Mutating an antibody Fv against a Bacteroidota Arm DNA-binding domain

Target, from an Arm DNA-binding domain-containing protein of Bacteroidota: MMKSNQTLAILFWHRKSRVNKNGYAPIICRITIDGLEDEFWTAKKVHIDEWDIEDKRAVKGKDFKTVDSALDTIRVNLDAYFLVLRTQY

Starting Fv: VH: QVQLEQSGAEVKKPGSSVKVSCKASGPNVTDDAISWVRQAPGQGLEWMGRILIYRGLANYAQKFQGRVTFTADKSTATSYMELRSLKSEDTAVYYCARDVRGTDREAMDVWGLGTTVTVSS VL: DIVMTQSPLSLPVIPGEPASISCRSSQSLLNPFGYTYLDWYLQKPGQSPQLLIYLVSNRFSGVPDRFSGSGSGTDFTLTISRVEAEDVGVYYCLQGGLFGRYTFGGGTKLEIK

Predicted structure:
Amino acid sequence: MMKSNQTLAILFWHRKSRVNKNGYAPIICRITIDGLEDEFWTAKKVHIDEWDIEDKRAVKGKDFKTVDSALDTIRVNLDAYFLVLRTQY
Amino acid sequence: QVQLEQSGAEVKKPGSSVKVSCKASGPNVTDDAISWVRQAPGQGLEWMGRILIYRGLANYAQKFQGRVTFTADKSTATSYMELRSLKSEDTAVYYCARDVRGTDREAMDVWGLGTTVTVSS
Amino acid sequence: DIVMTQSPLSLPVIPGEPASISCRSSQSLLNPFGYTYLDWYLQKPGQSPQLLIYLVSNRFSGVPDRFSGSGSGTDFTLTISRVEAEDVGVYYCLQGGLFGRYTFGGGTKLEIK
């Protein structure tokens, strides 16, 4: 079956414009498939001082490994979901 | 704090286009998305799509794909919905709403007052 | 598209009594992030819609605590513990799945008997 070559791009970023009173801001997942983009909250927050913009992961905090592991799990889940999306779009 | 002001009512003929504006005022209005929702007389709410203001990118409901275009002008904090090839079934009140989905908070938390578009021969 | 079915279509209530509105989706609304974008909106007569509940059960700022949301998977409920006259209007559920293909329920008109 000949299909267009679709790719899934996943970007995690820290939405510092939404920082709360304790200095925490949500980690957002941006999904791109062939120019279609959407953004979702990862259900994780990290302190504005504890996000590495260059490496796009949590660092320094007590729980940074747990946060980074959750982001890895989200990437796996999205890869599986993407297989389903390709059959529908 | 955020307010959305929509352009005034319009009367259009079938086959023409309409462009409704939605101007945001308040803090940080360019960081969010704008959703467009319409409501035909006596009917329920119908989501048309949304535009991510910062990205300038839009997602459309499948029903409107190909007939609607969302745009935004960051310098004026104004978003636009253009619906083409109008039919009488497009007669409705068109709402814009701030869409903060992508945070841990609300979805469409601020709504405009609506713009009535009437399509008649 | 995900279909959202609300029941009942019309709900006459005596003031002071509880009310319950159901919303059912055609497929599970659990997203890959482990939560559900399911909102409830109220449109009072002559007004724009207003947000009541987001993420299934969170009350929006200023919404009275007599409003509560619950549910998971495909079945969701908005509960009003003691209906007041100001609660009249049409209630809508909304699902927000991946890629922003939101779908409203058909609406439930709450009326005072």

The site includes a basic loop (Arg15, Arg18), a strand running from acidic Glu37, Asp38 and Glu39 into aromatic Phe40 and Trp41, and a helical face (Ile74, Leu78, Tyr81). Initially the heavy chain covers mostly charged residues and the light chain mostly hydrophobic ones. H: and L: mark the binder's chains, numbered sequentially, and unprefixed residues belong to the target.

All structures here are computed, and each verdict on binding comes from a prediction about the interface, not a measurement. Every variant is built on and compared with the template, the best design so far.

1. H:R55D gives a predicted loss. In CDR-H2, H:Arg55 forms a salt bridge with Glu37 while lying against the like-charged Arg30. Aspartate pairs with Arg30 but gives up Glu37, and H:Asp31 and H:Asp32 lose their bonds to Arg15. A negative charge probably fits poorly beside the acidic strand.

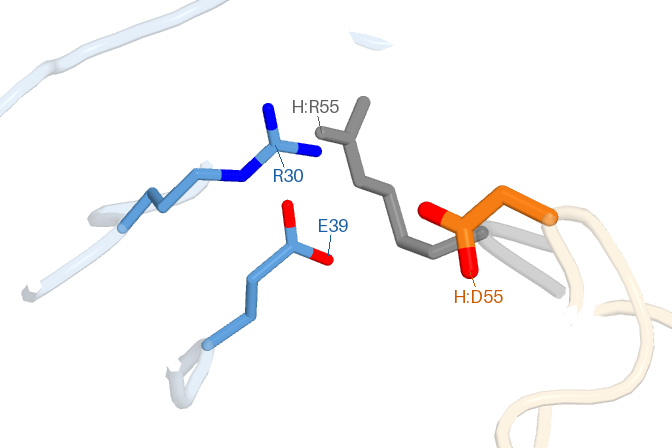
H:R55D near Arg30 and Glu39, with the old binder overlaid on the new pose, the old side chain gray, the new one orange and target residues blue. Dashes in these pictures mark polar contacts in a single prediction; some don't hold up in repeat predictions, and the text doesn't count them.

2. H:D104E with L:F33I leaves predicted binding about the same. The longer CDR-H3 acid still touches Trp41 and pairs with Lys45. In CDR-L1, isoleucine retains Phe40 and Leu78 but not the phenylalanine's reach to Cys29, Thr42 and Ile74. A smaller hydrophobe seems tolerable in this combination, but the template stays.

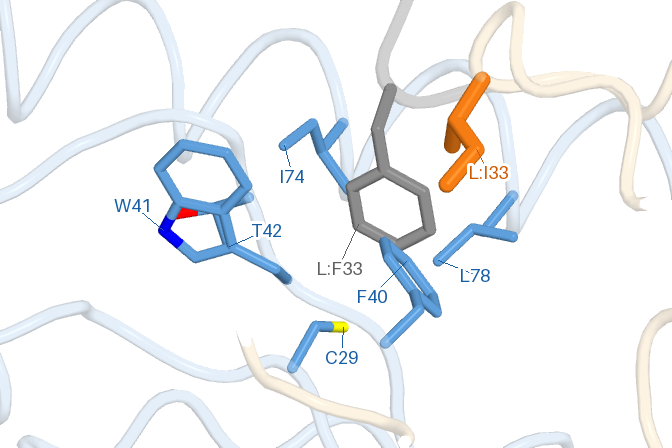
L:F33I among Cys29, Phe40, Thr42, Ile74 and Leu78.

3. H:V100A with L:R101K makes no appreciable difference to the modelled interaction. Alanine in CDR-H3 drops the valine's packing against Arg18. In CDR-L3, the arginine only grazes Tyr89, and lysine finds no lasting partner. Neither side chain appears to contribute much to this template, which is retained.

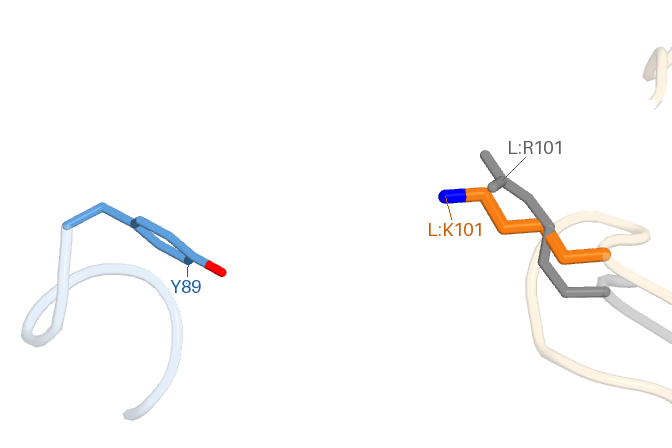
L:R101K shown with Tyr89.

4. L:G100P is predicted to boost binding and becomes the template. The contacts do not explain why: the backbone hydrogen bonds from L:Gly100 and L:Phe99 to Asp38 disappear, and proline makes no stable contact. One possibility is that replacing flexible glycine with a constrained ring holds CDR-L3 in a useful shape.

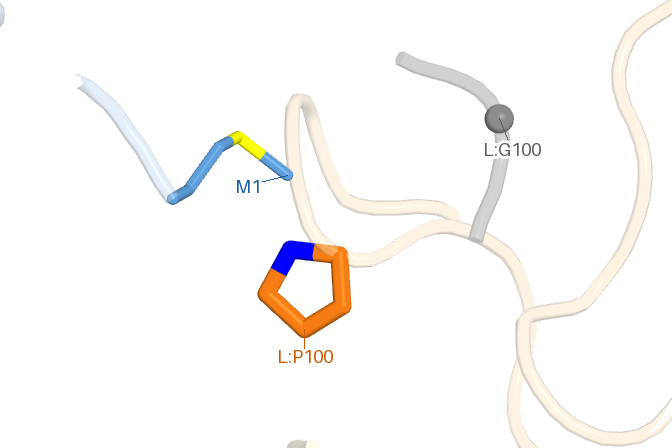
L:G100P shown with Met1, the old binder overlaid on the new pose.

5. With H:G102D and L:L98I, the modelled interaction gets stronger, and both mutations carry forward. H:Gly102 only skims the target, whereas H:Asp102 makes a backbone hydrogen bond to Trp41. L:Ile98 packs against Phe40 and Tyr81 as leucine does, and neighbouring L:Phe99 gains a backbone hydrogen bond to Tyr81. Better-seated loops may outweigh the lost H:Asp104 salt bridge to Lys45, though neither mutation can be credited alone.

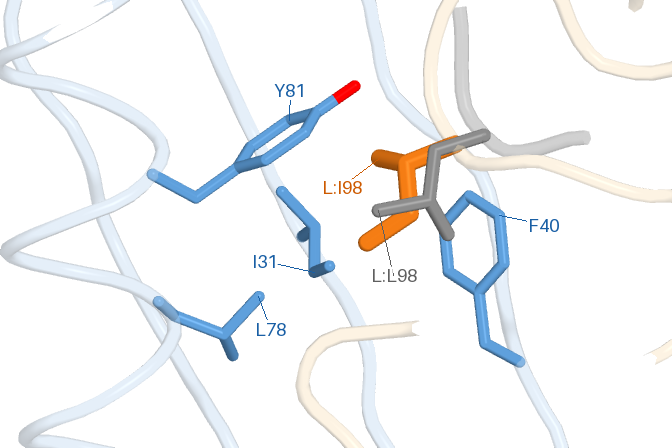
L:L98I among Ile31, Phe40, Leu78 and Tyr81.

6. Combining H:E106G, L:Y35F and L:I98F produces a large predicted loss. Glycine removes CDR-H3 packing against Trp41, and L:Phe35 lacks the hydroxyl that bonds to the Trp41 backbone. L:Phe98 reaches additional hydrophobic residues, Ile31 and Leu78, but L:Arg101 loses the Asp38 salt bridge it has in this template. Extra hydrophobic contact apparently cannot make up for what is given away.

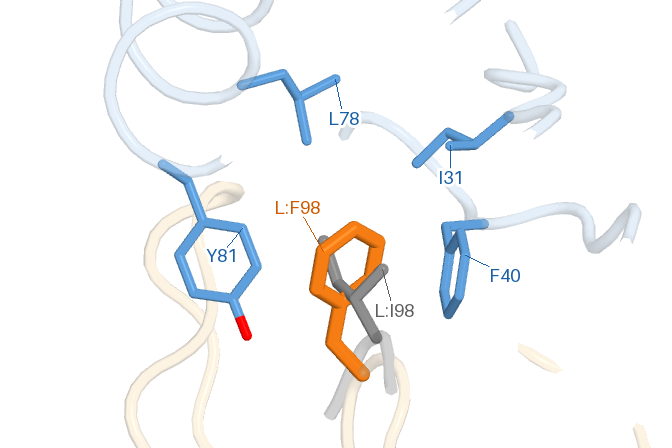
L:I98F with Ile31, Phe40, Leu78 and Tyr81.

7. H:T103V is predicted to diminish binding. The CDR-H3 threonine rests against Ala25 and Pro26, while valine merely brushes Pro26, Trp41 and Lys45. The two are similar in shape, so swapping hydroxyl for methyl may alter how the loop sits in this particular template.

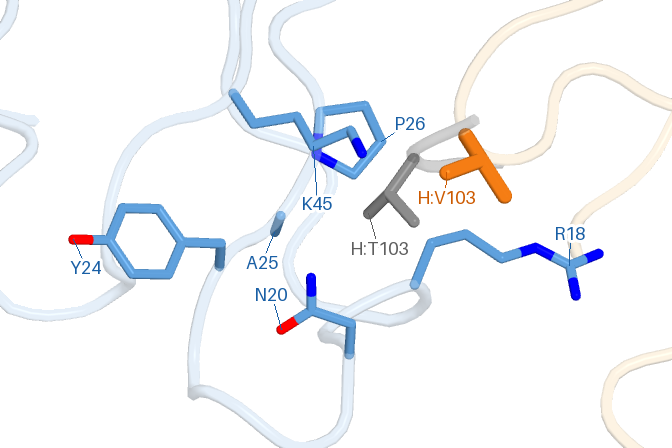
H:T103V near Ala25, Pro26 and Lys45.

8. The modelled interaction gets weaker with H:L57F and L:L55G. The CDR-H2 phenylalanine keeps Glu37 and adds Leu36, but glycine in CDR-L2 abandons the leucine's contact with Trp41. H:Glu106 also comes off that tryptophan. Uncovering its large ring is a plausible cost, although the two mutations are not separated.

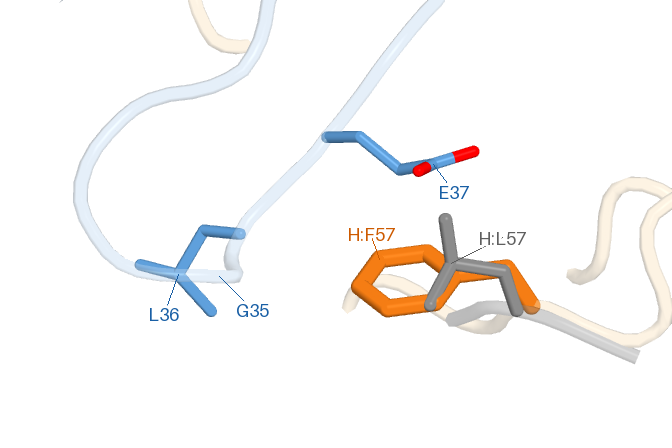
H:L57F beside Gly35, Leu36 and Glu37.

9. H:D32F plus L:Y35W brings a predicted loss. In CDR-H1, H:Asp32 pairs with Arg15 and Arg18, while phenylalanine holds neither, though H:Asp31 picks up Arg15. L:Trp35 spreads over Trp41, Thr42 and Ala43 but loses the tyrosine's hydrogen bond. Both mutations trade polar bonds for bulk, which probably suits these spots poorly.

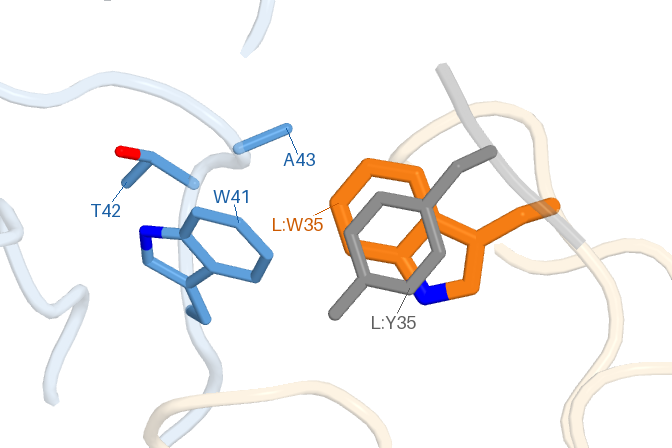
L:Y35W against Trp41, Thr42 and Ala43.

10. Together, H:D32Y, H:R50H and L:F33M are predicted to diminish binding sharply. Tyrosine gives up the salt bridges to the basic loop. In CDR-H2, histidine keeps a hydrogen bond to Asp38 but loses the arginine's salt bridge and its bond to the Glu39 backbone. Methionine retains only Phe40 and Ile74. Charge pairing and packing suffer at once, so the blame cannot be divided.

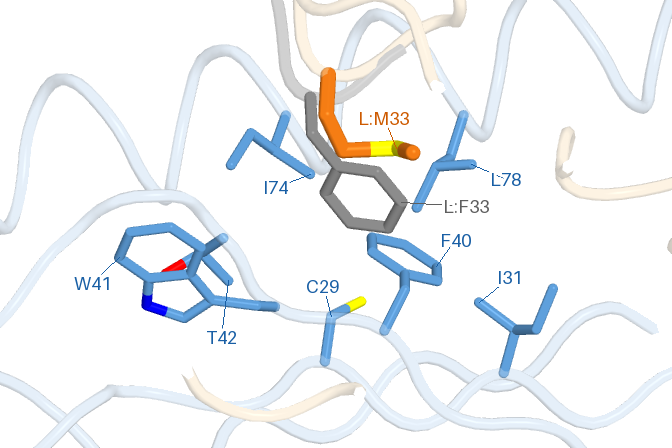
L:F33M among Cys29, Phe40, Thr42, Ile74 and Leu78.

11. A large predicted loss follows H:Y54L with H:R55S. In the template, H:Tyr54 packs against Trp13 and Glu39 and hydrogen-bonds to the latter, while H:Arg55 pairs with Glu37 and Glu39. The variant cannot be placed reliably, so its contacts are unknown. Removing both the hydroxyl and the positive charge may leave CDR-H2 with too little hold on the acidic strand.

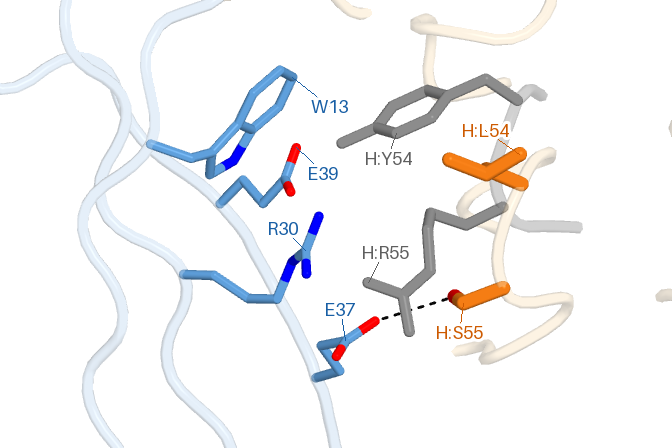
H:Y54L and H:R55S with Trp13, Arg30, Glu37 and Glu39.

12. With L:F33V, L:Y35Q and L:L55I, the modelled interaction gets much weaker. Valine keeps just Phe40 and Ile74, glutamine touches Ala43 but releases Trp41, and isoleucine also falls away from Trp41. New CDR-H3 salt bridges to Arg15 and Lys45 do not rescue the variant, suggesting that the light chain's cover of this patch matters more.

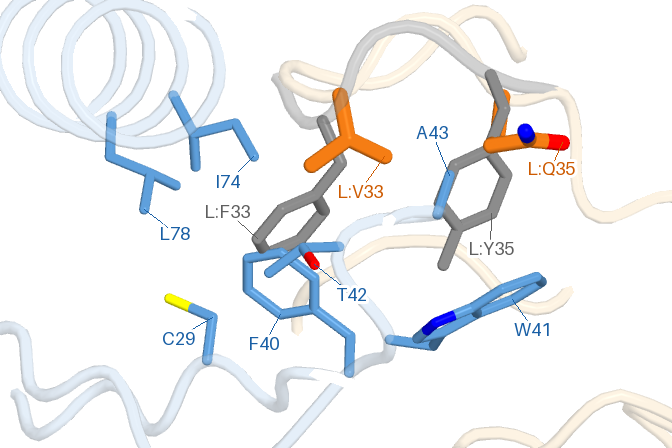
L:F33V and L:Y35Q around Phe40, Trp41, Ala43 and Ile74.

13. H:R105G results in a predicted loss. Arginine and glycine alike make only glancing contact with Trp41, so direct contacts offer little explanation. Elsewhere, H:Glu106 leaves Trp41 and H:Asn59 leaves Asp38, while Arg15 gains partners. The arginine may help maintain the shape of CDR-H3.

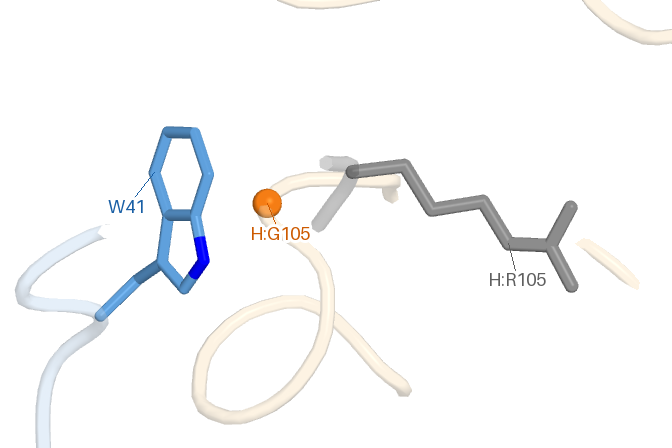
H:R105G near Trp41, the old binder overlaid on the new pose.

14. The combination of H:L57F, L:P32R and L:Y35W is predicted to diminish binding greatly. The template's H:Leu57 touches Glu37, L:Tyr35 bonds to Trp41, and L:Pro32 nestles against Asn77, Leu78 and Tyr81. No trustworthy pose emerges for the variant. A long, charged arginine may fit badly against the helix, but the other mutations also appear in weaker variants 8 and 9.

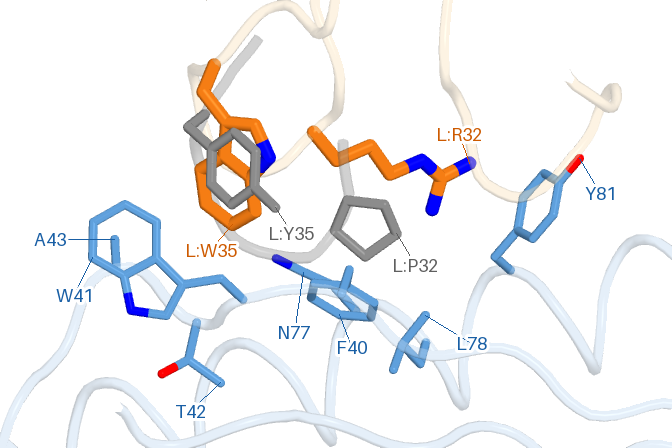
L:P32R and L:Y35W with Trp41, Ala43, Asn77, Leu78 and Tyr81.

15. H:D102S with L:I98L makes the modelled interaction weaker. Serine loses the backbone hydrogen bond to Trp41. The restored leucine keeps Phe40 and Tyr81 and adds Leu78, yet L:Phe99 loses its bond to Tyr81. The backbone bonds gained in variant 5 thus vanish together, which supports their importance without separating the two positions.

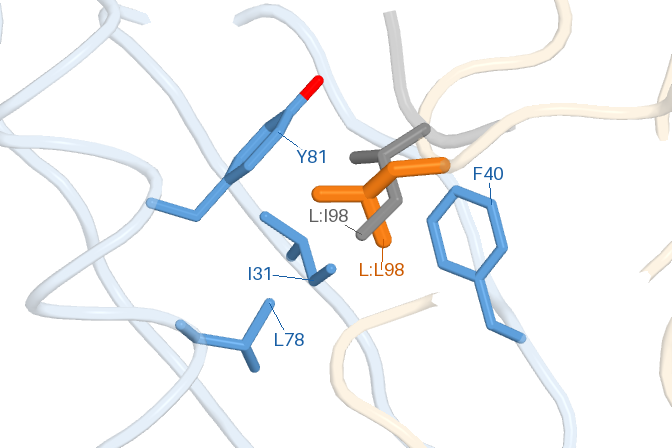
L:I98L beside Ile31, Phe40, Leu78 and Tyr81.

16. H:V100I, H:R101E and H:T103V together yield a predicted gain, and all enter the template. H:Ile100 packs against Arg18, which the template's valine hardly reaches. H:Glu101 turns a like-charge encounter with Arg15 into a salt bridge, keeps Ile28 and adds Trp41, although Glu39 changes from partner to like-charged neighbour. H:Val103 now meets Asn20, Ala25 and Lys45. Since H:T103V alone gives a predicted loss in variant 7, its effect may depend on its neighbours, or they may simply outweigh it.

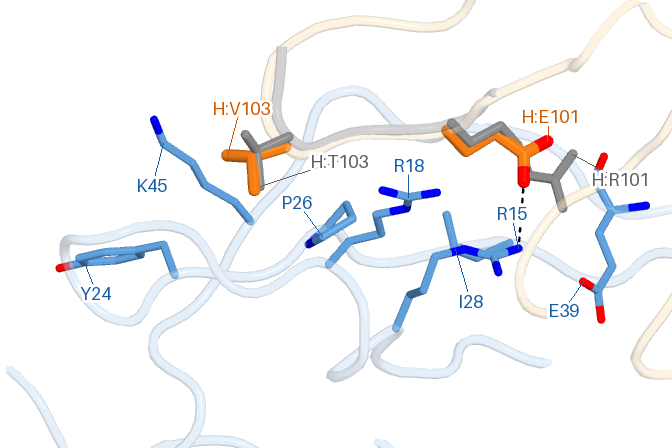
H:R101E and H:T103V near Arg15, Arg18, Ile28, Glu39 and Lys45.

17. Under H:L52I, H:E101G and H:D102E, the modelled interaction gets far weaker. Isoleucine in CDR-H2 loosens the packing on Glu39. Glycine bonds to the Trp41 backbone but surrenders the Arg15 salt bridge and Ile28 contact, while H:Glu102 touches Trp41 without the aspartate's backbone bond. The whole pose shifts, so the cost is probably spread across the interface.

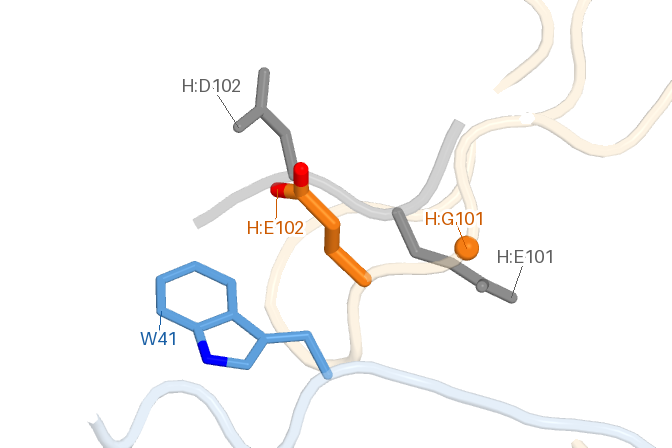
H:E101G and H:D102E near Trp41, the old binder overlaid on the new pose.

The best design overall is variant 16, carrying H:V100I, H:R101E, H:G102D, H:T103V, L:L98I and L:G100P. Its modelled interaction is far stronger than the starting Fv's, and the interface is predicted with confidence.

Final Fv: VH: QVQLEQSGAEVKKPGSSVKVSCKASGPNVTDDAISWVRQAPGQGLEWMGRILIYRGLANYAQKFQGRVTFTADKSTATSYMELRSLKSEDTAVYYCARDIEDVDREAMDVWGLGTTVTVSS VL: DIVMTQSPLSLPVIPGEPASISCRSSQSLLNPFGYTYLDWYLQKPGQSPQLLIYLVSNRFSGVPDRFSGSGSGTDFTLTISRVEAEDVGVYYCLQGGIFPRYTFGGGTKLEIK

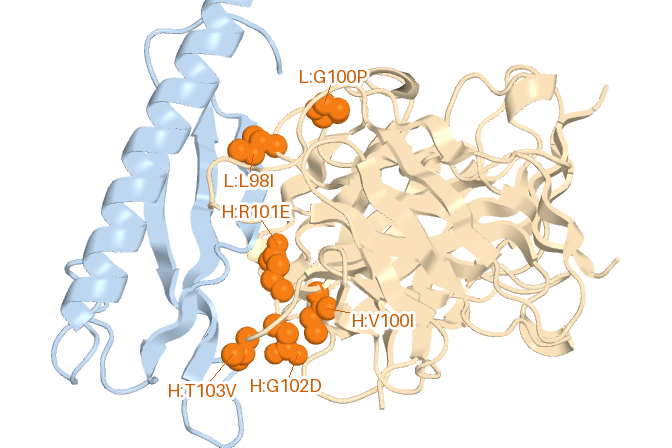
The final complex, with the target pale blue, the binder pale orange and side chains that differ from the start as orange spheres.

For this target, the predictions favor matching each charged patch. Acids at H:Asp32, H:Glu101 and H:Asp104 meet Arg18, Arg15 and Lys45, respectively. H:Arg50, H:Arg55 and L:Arg101 engage the acidic strand from Glu37 to Glu39, assisted by the ring and hydroxyl of H:Tyr54.

They also favor keeping Trp41 surrounded, with packing from L:Leu55, packing and hydrogen bonds from L:Tyr35 and H:Glu106, and a backbone bond from H:Asp102. Phe40 and the helix suit hydrophobes: compact L:Pro32, L:Ile98, and L:Phe33, where isoleucine appears tolerable. L:Pro100 and H:Arg105 seem to help indirectly, perhaps through loop shape.

The modelled results argue against reversing the charge of H:Arg55, replacing polar partners with bulkier rings, or stripping side chains from around Trp41. Much of this evidence comes from combined mutations, so the overall pattern is firmer than the case for most individual residues.